User: The target is DNA polymerase III subunit chi from an unclassified Oleiphilus.

Target sequence: MPRIDLYLLNEANFSEQIAFCCRLTEKALQQHSRIHIQTVDAIQNEALNSALWTFKLESFIPHSLGQNESESKTAPVIIDDKPLKSSLQKDDSLLILLRKQLPERLEDFSRLCLIIPNIEIEIQDARTLYKQLKSLGHEVHIHDLRKA

Starting minibinder: MLSLKEFAEEMKKKLKKENPDWEVTLYENPKKNMFLAWVREDGRPVLNLAIMQDDDGEFIVRAKWYAQ

Backbone model:
């Protein structure tokens, strides 16, 4: 069963959600050999793809889109808006979930991270995901980064 | 004089020659004049090289090492 971390961001925008995702990814490469980022759609794929190349001058994150089969075999970071393939568990893998539906096979990951912008509907959807995870028996670690 | 791409390819060859057990993959940054050399050993991260060219045409290499 994965360790589950849920981050409630202070900022009420999706651009900070992407920026936080980039920072989390960079740090997580110190701990995980493989990081999967599951996005909402192809627009978010491109936004994240571009952000990972540009978010820091001194930090460069090797990454691939999941549709690129040759690069995705070796890339430490894979971005995909499609359902994840279940055959990739040889390594200690992290899932960063930006979409609102859990993957079918949570057991394929050692860790799951949720990144929730401070937007009421996003927080409501996060509560739904939280209840689903709890009903499945998972322990959810909440990181409330919001300032009063 | 080598292009950035040719320099990155030569770096990959040198890394592999000096470390035969290393697997090296190049990623071209489409937004910048830069390549990343992603290095693994037995599937585990070892090293990430950022390979760039400055305004004077000189090659710059910055390295990030990973725990084994």
């Amino acid at each position: 069963m994965p360790r589950i971390d849920l981050y409630l961001l202070n900022e009420a925008n999706f651009s900070e959600q992407i920026a936080f995702c980039c920072r989390l990814t960079e740090k997580a490469l110190q701990q995980h050999s493989r990081i999967h980022i599951q996005t909402v759609d192809a627009i978010q794929n491109e936004a994240l793809n571009s952000a990972l190349w540009t978010f820091k001058l001194e930090s460069f994150i090797p990454h691939s889109l999941g549709q690129n089969e040759s690069e995705s075999k070796t890339a430490p970071v894979i971005i995909d808006d499609k359902p994840l393939k279940s055959s990739l568990q040889k390594d200690d893998s992290l899932l960063i979930l930006l979409r609102k539906q859990l993957p079918e096979r949570l057991e394929d990951f050692s860790r799951l991270c949720l990144i929730i912008p401070n937007i009421e509907i996003e927080i409501q959807d996060a509560r739904t995901l939280y209840k689903q995870l709890k009903s499945l028996g998972h322990e959810v670690h909440i990181h409330d980064l919001r300032k009063a | 004089m080598l292009s950035l791409k040719e320099f990155a390819e030569e770096m990959k060859k040198k890394l592999k020659k000096e470390n035969p057990d290393w697997e090296v993959t190049l990623y071209e940054n489409p937004k910048k004049n830069m390549f990343l050399a992603w290095v693994r050993e037995d599937g585990r991260p070892v090293l990430n090289l950022a390979i760039m060219q400055d305004d004077d045409g000189e090659f710059i290499v910055r390295a990030k090492w990973y725990a084994q």

Advisor: Every structure and outcome here is a computed prediction, not a laboratory measurement.

User: What does K31Y do in the binder's loop?

Advisor: K31 has no reliable contacts, since the starting design cannot be placed with confidence. The edit is predicted to boost binding and becomes the running best. Y31 lies against target S50, W53 and T54, suggesting that a broad ring covers this helix better than a flexible, charged lysine.

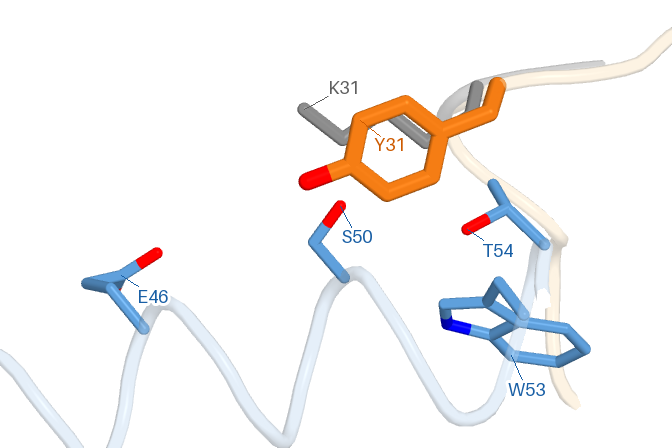
K31Y is shown with the old side chain gray, the new one orange, and target E46, S50, W53 and T54 blue. In every panel, a dashed line is a polar contact in that particular model; a bond that most other predictions lack is treated as absent in the text.

User: What about Y31D+L36Y? Binder Y31 covers that helix, and strand residue L36 meets target W53, F60, I61 and P62.

Advisor: Predicted affinity decreases sharply, and the binder's placement becomes uncertain. Aspartate may cover the helix poorly, or tyrosine may crowd the hydrophobic patch.

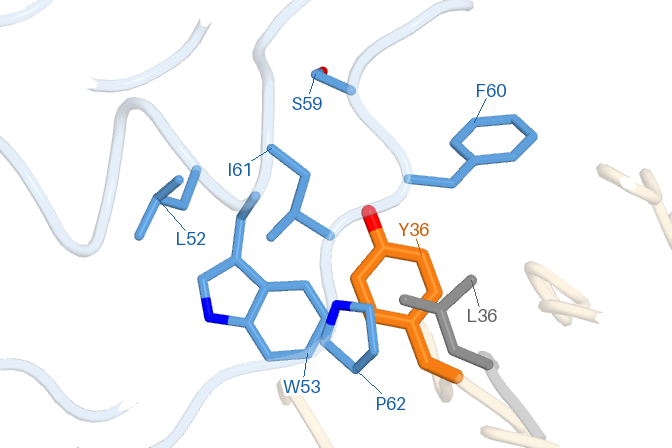
L36Y is shown with target W53, F60, I61 and P62.

User: And Y27E+Y31W? Besides Y31, this changes strand residue Y27, which touches target W53, P62 and A75 and hydrogen-bonds to T74 and the A75 backbone.

Advisor: It comes out far behind in the prediction, with no dependable binding position. Glutamate may suit those nonpolar neighbors badly, and tryptophan may be too bulky.

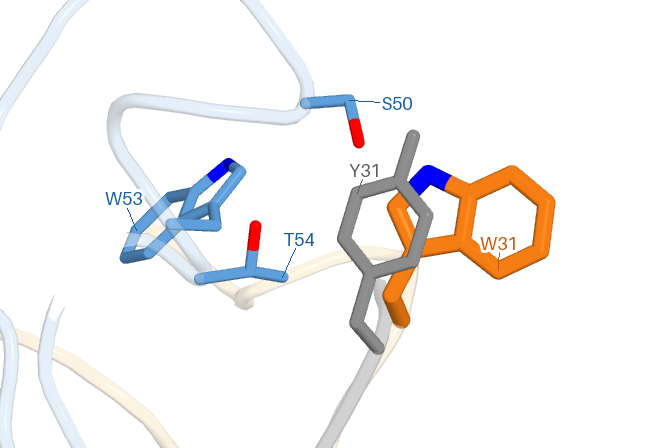
Y31W is overlaid on the earlier pose beside target S50, W53 and T54.

User: How does P30I+R62S fare? The binder's loop residue P30 rests on target W53, and its strand residue R62 forms a salt bridge with target E58.

Advisor: It is predicted to bind worse, and its contacts are unresolved. Losing either proline's rigidity or the charge pair could explain that.

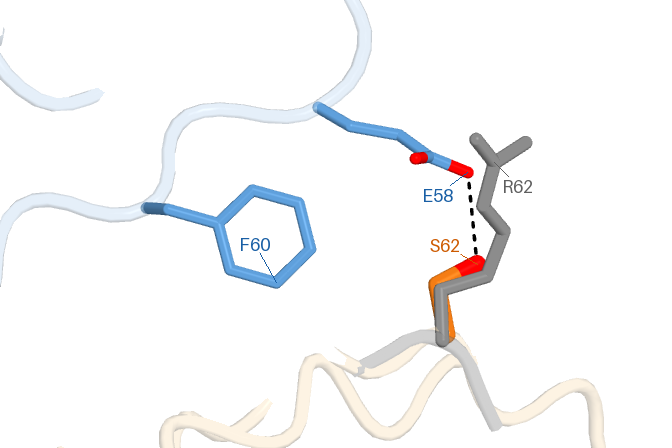
R62S appears with target E58 and F60.

User: What of W38K+R62K? Binder strand residue W38 covers target P62 and P76, while binder R62 pairs with target E58.

Advisor: The pair is predicted to destabilize the complex greatly, leaving no clear arrangement. K62 keeps the positive charge, so losing the ring against the prolines is the likelier cause, though it is not isolated.

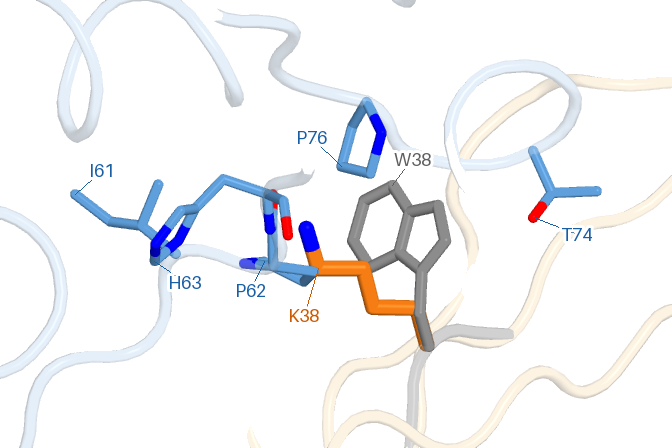
W38K is overlaid on the earlier pose near target P62, T74 and P76.

User: And E28V+Y66E, both on strands? Binder E28 grazes target W53, and binder Y66 leans on target L29 and Q30.

Advisor: Predicted affinity decreases, and the binder has no settled position. Glutamate may cover the target's leucine less well than a ring, but either edit could be responsible.

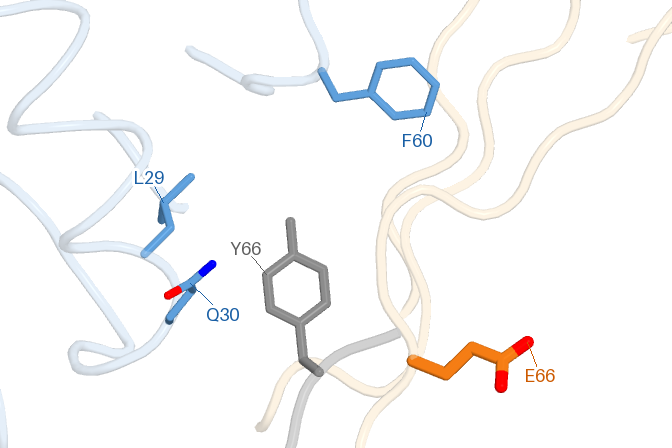
Y66E is drawn with target L29, Q30 and F60.

User: What about Y27L+K32H? Binder Y27 sits by target W53, P62 and A75, and loop residue K32 hydrogen-bonds to the target backbone at K56 and L57.

Advisor: This design is predicted to bind much worse and cannot be placed reliably. Leucine lacks a flat aromatic face, and histidine may not reach the target loop.

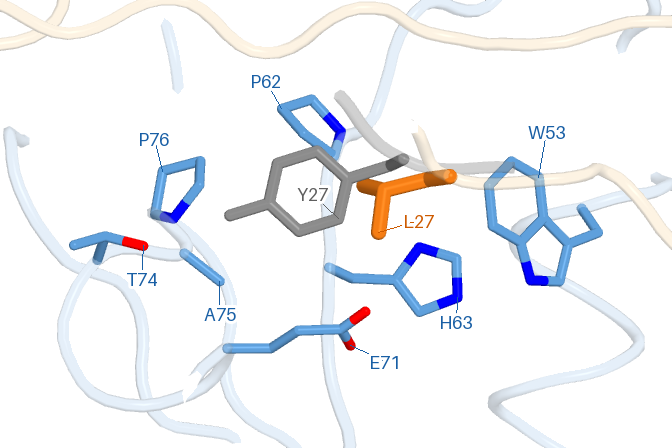
Y27L is shown among target W53, P62, T74 and A75.

User: How about Y27F+K32R, at those same contacts?

Advisor: It comes out ahead in the prediction and becomes the running best. F27 meets target W53, P62, E71 and A75, R32 brushes target T54, K56 and L57, and binder M34 gains contact with target E58. The old hydrogen bonds appear dispensable when the ring and positive charge remain, though neither edit earns sole credit.

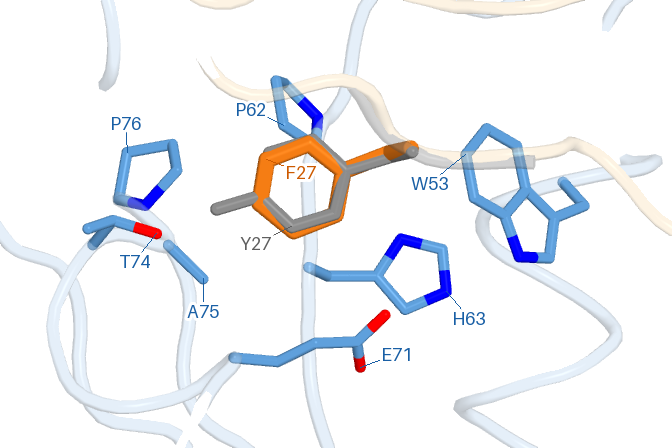
Y27F is shown among target W53, P62, E71 and A75.

User: What happens with Y31V+L36F? Binder Y31 covers the target helix, and binder L36 the patch around target F60.

Advisor: The edits are predicted to diminish binding severely, leaving the interface undefined. Valine may be too small, or phenylalanine, like tyrosine earlier, too large for leucine's place.

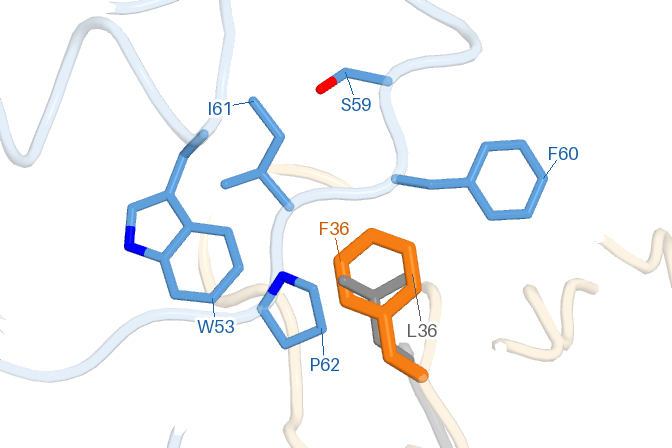
L36F appears with target W53, F60, I61 and P62.

User: And N29V+W38M? Binder loop residue N29 touches target W53. Binder W38 covers the two prolines and now hydrogen-bonds to the target's T74 backbone.

Advisor: Predicted affinity decreases steeply, with no trustworthy placement. Methionine lacks tryptophan's broad face and NH donor, which may matter, although N29V could also contribute.

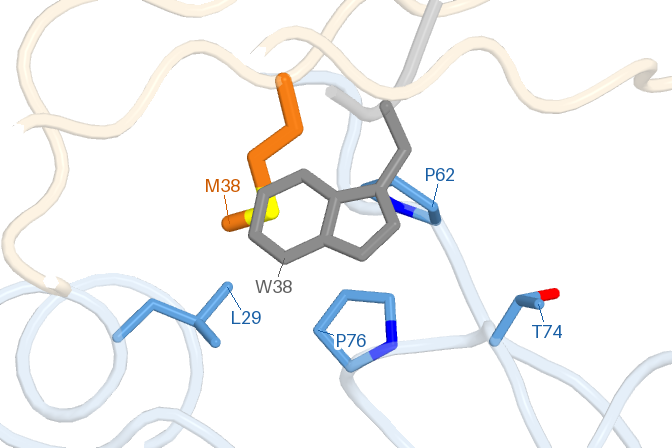
W38M is drawn with target P62, T74 and P76.

User: What does M34K+L49F do on the binder's strands? M34 contacts target E58, and L49 only skims target F60.

Advisor: It falls far behind in the prediction, and the binding position is unclear. The contacts do not explain this, since lysine near glutamate would seem favorable.

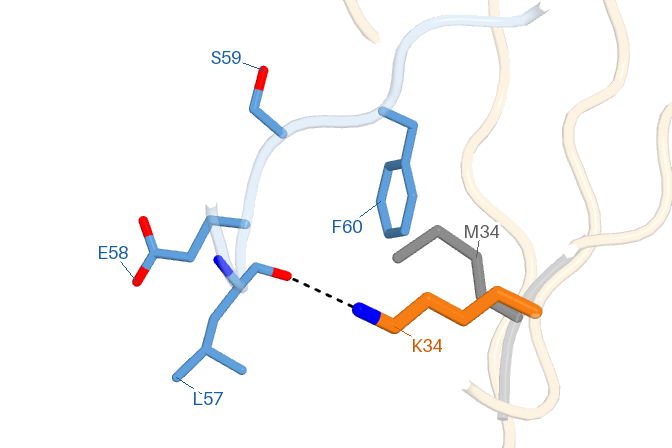
M34K appears beside target L57, E58, S59 and F60.

User: And P45N alone? This binder strand proline rests against target S33.

Advisor: It is predicted to bind far worse. N45 makes no consistent contact, and binder M34, R40 and N48 lose their packing against target E58, T74 and P62, respectively, although Y31 gains a hydrogen bond to target E46. Proline may hold the strand in a shape that supports the wider interface.

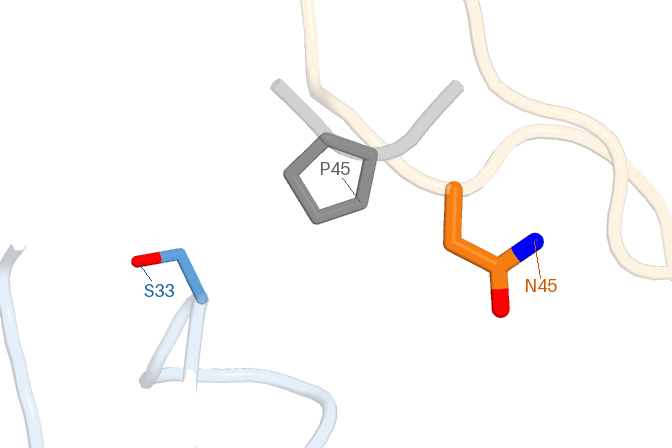
P45N is shown beside target S33.

User: What about Y31K+R62K, changing the binder's ring on the target helix and its bridge to target E58?

Advisor: The edits are predicted to destabilize the complex. K62 keeps the bridge, but K31 touches only target T54, and binder M34 and M52 lose contact with target E58. Reduced helix coverage is the likelier cause, consistent with K31Y.

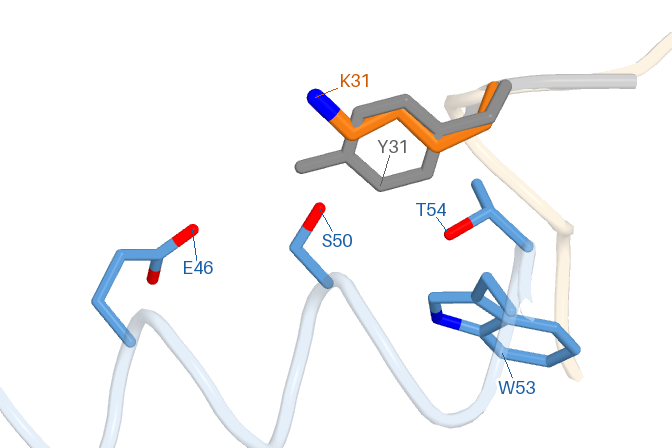
Y31K is drawn with target S50, W53 and T54.

User: And Y31S+L49R, replacing that ring and the binder leucine that skims target F60?

Advisor: Predicted affinity decreases greatly, and no clear interface emerges. Serine probably covers too little of the helix, while arginine may disturb a nonpolar position.

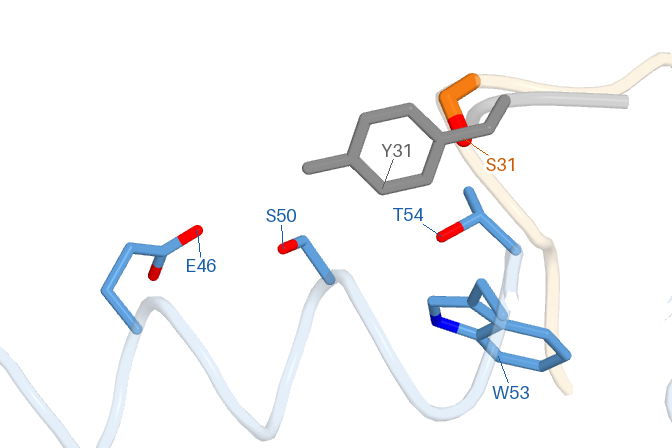
Y31S is overlaid on the earlier pose by target S50, W53 and T54.

User: How does N48T+A67P fare? Binder strand residue N48 touches target F60 and P62 and hydrogen-bonds to the F60 backbone. Binder loop residue A67 has no lasting contact.

Advisor: This design is predicted to bind better and is the new running best. T48 lies against target F60, and P67 reaches target Q30. Threonine may favor the strand, and proline may stiffen the tail, but their effects cannot be separated.

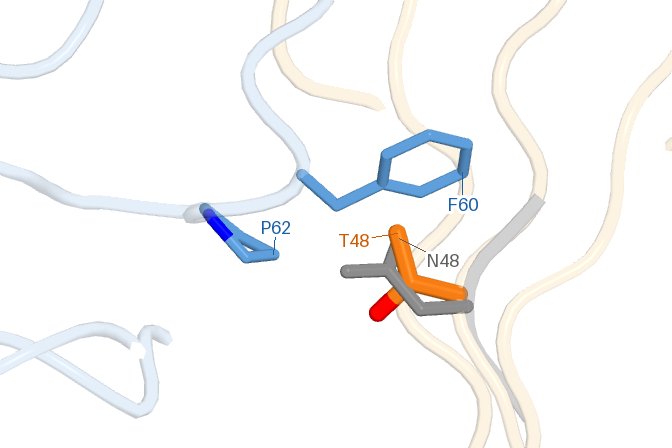
N48T appears with target F60 and P62.

User: What about T25D+M34Q? These binder strand residues lightly touch target T74 and S59, respectively.

Advisor: They are predicted to stabilize the complex, and both carry forward. D25 sits more fully against target T74, and Q34 grazes target W53 and F60. Binder K64 trades contact with target F60 for a hydrogen bond to the S59 backbone, while binder M52 leaves target E58. A subtle reseating may explain the gain, with neither edit isolated.

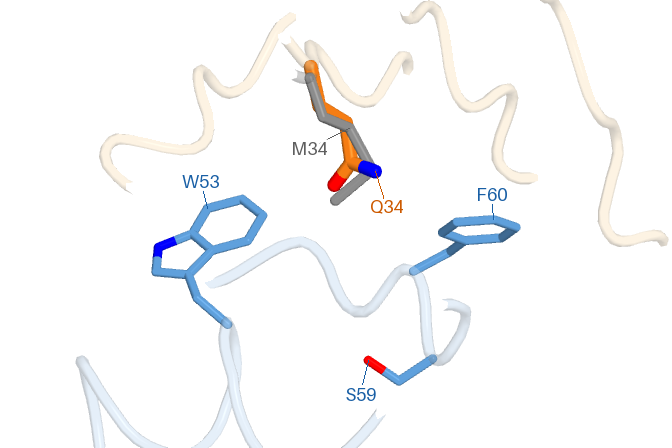
M34Q is drawn with target W53, S59 and F60.

User: And F27R+P45D? Binder F27 meets target P62, E71 and A75, and binder P45 meets target S33.

Advisor: It comes out far behind in the prediction, without a reliable placement. Losing the proline could suffice, as P45N suggests, and losing the ring may add to it.

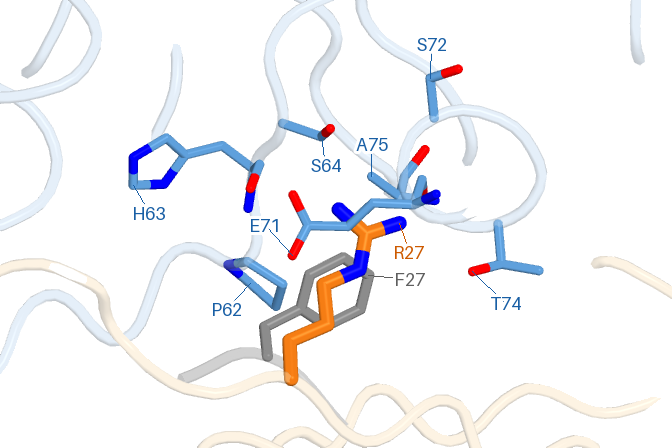
F27R is overlaid on the earlier pose near target P62, E71 and A75.

User: Which design is best overall, and what does this target want?

Advisor: The best carries T25D+Y27F+K31Y+K32R+M34Q+N48T+A67P. It is predicted to bind far better than the start, with a confidently modelled interface.

Final sequence: MLSLKEFAEEMKKKLKKENPDWEVDLFENPYRNQFLAWVREDGRPVLTLAIMQDDDGEFIVRAKWYPQ

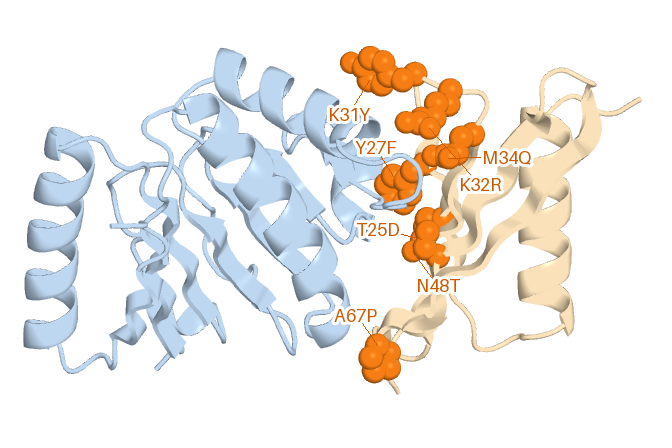
The final complex shows the target in pale blue, the binder in pale orange, and side chains changed from the start as orange spheres.

The predictions favor nonpolar coverage around target W53, F60 and P62. On the binder, that means tyrosine at 31 against the helix, an aromatic ring at 27, a compact leucine at 36, and tryptophan at 38 against target P62 and P76. Around this center, they favor binder P45 by target S33, Y66 and P67 by target L29 and Q30, and a positive side chain at binder position 62 facing target E58.

They disfavor replacing binder Y31 or P45, removing the rings at 27, 38 or 66, and enlarging 36 to an aromatic. Only Y31 and P45 are supported by single edits, so the other preferences are inferences from paired changes.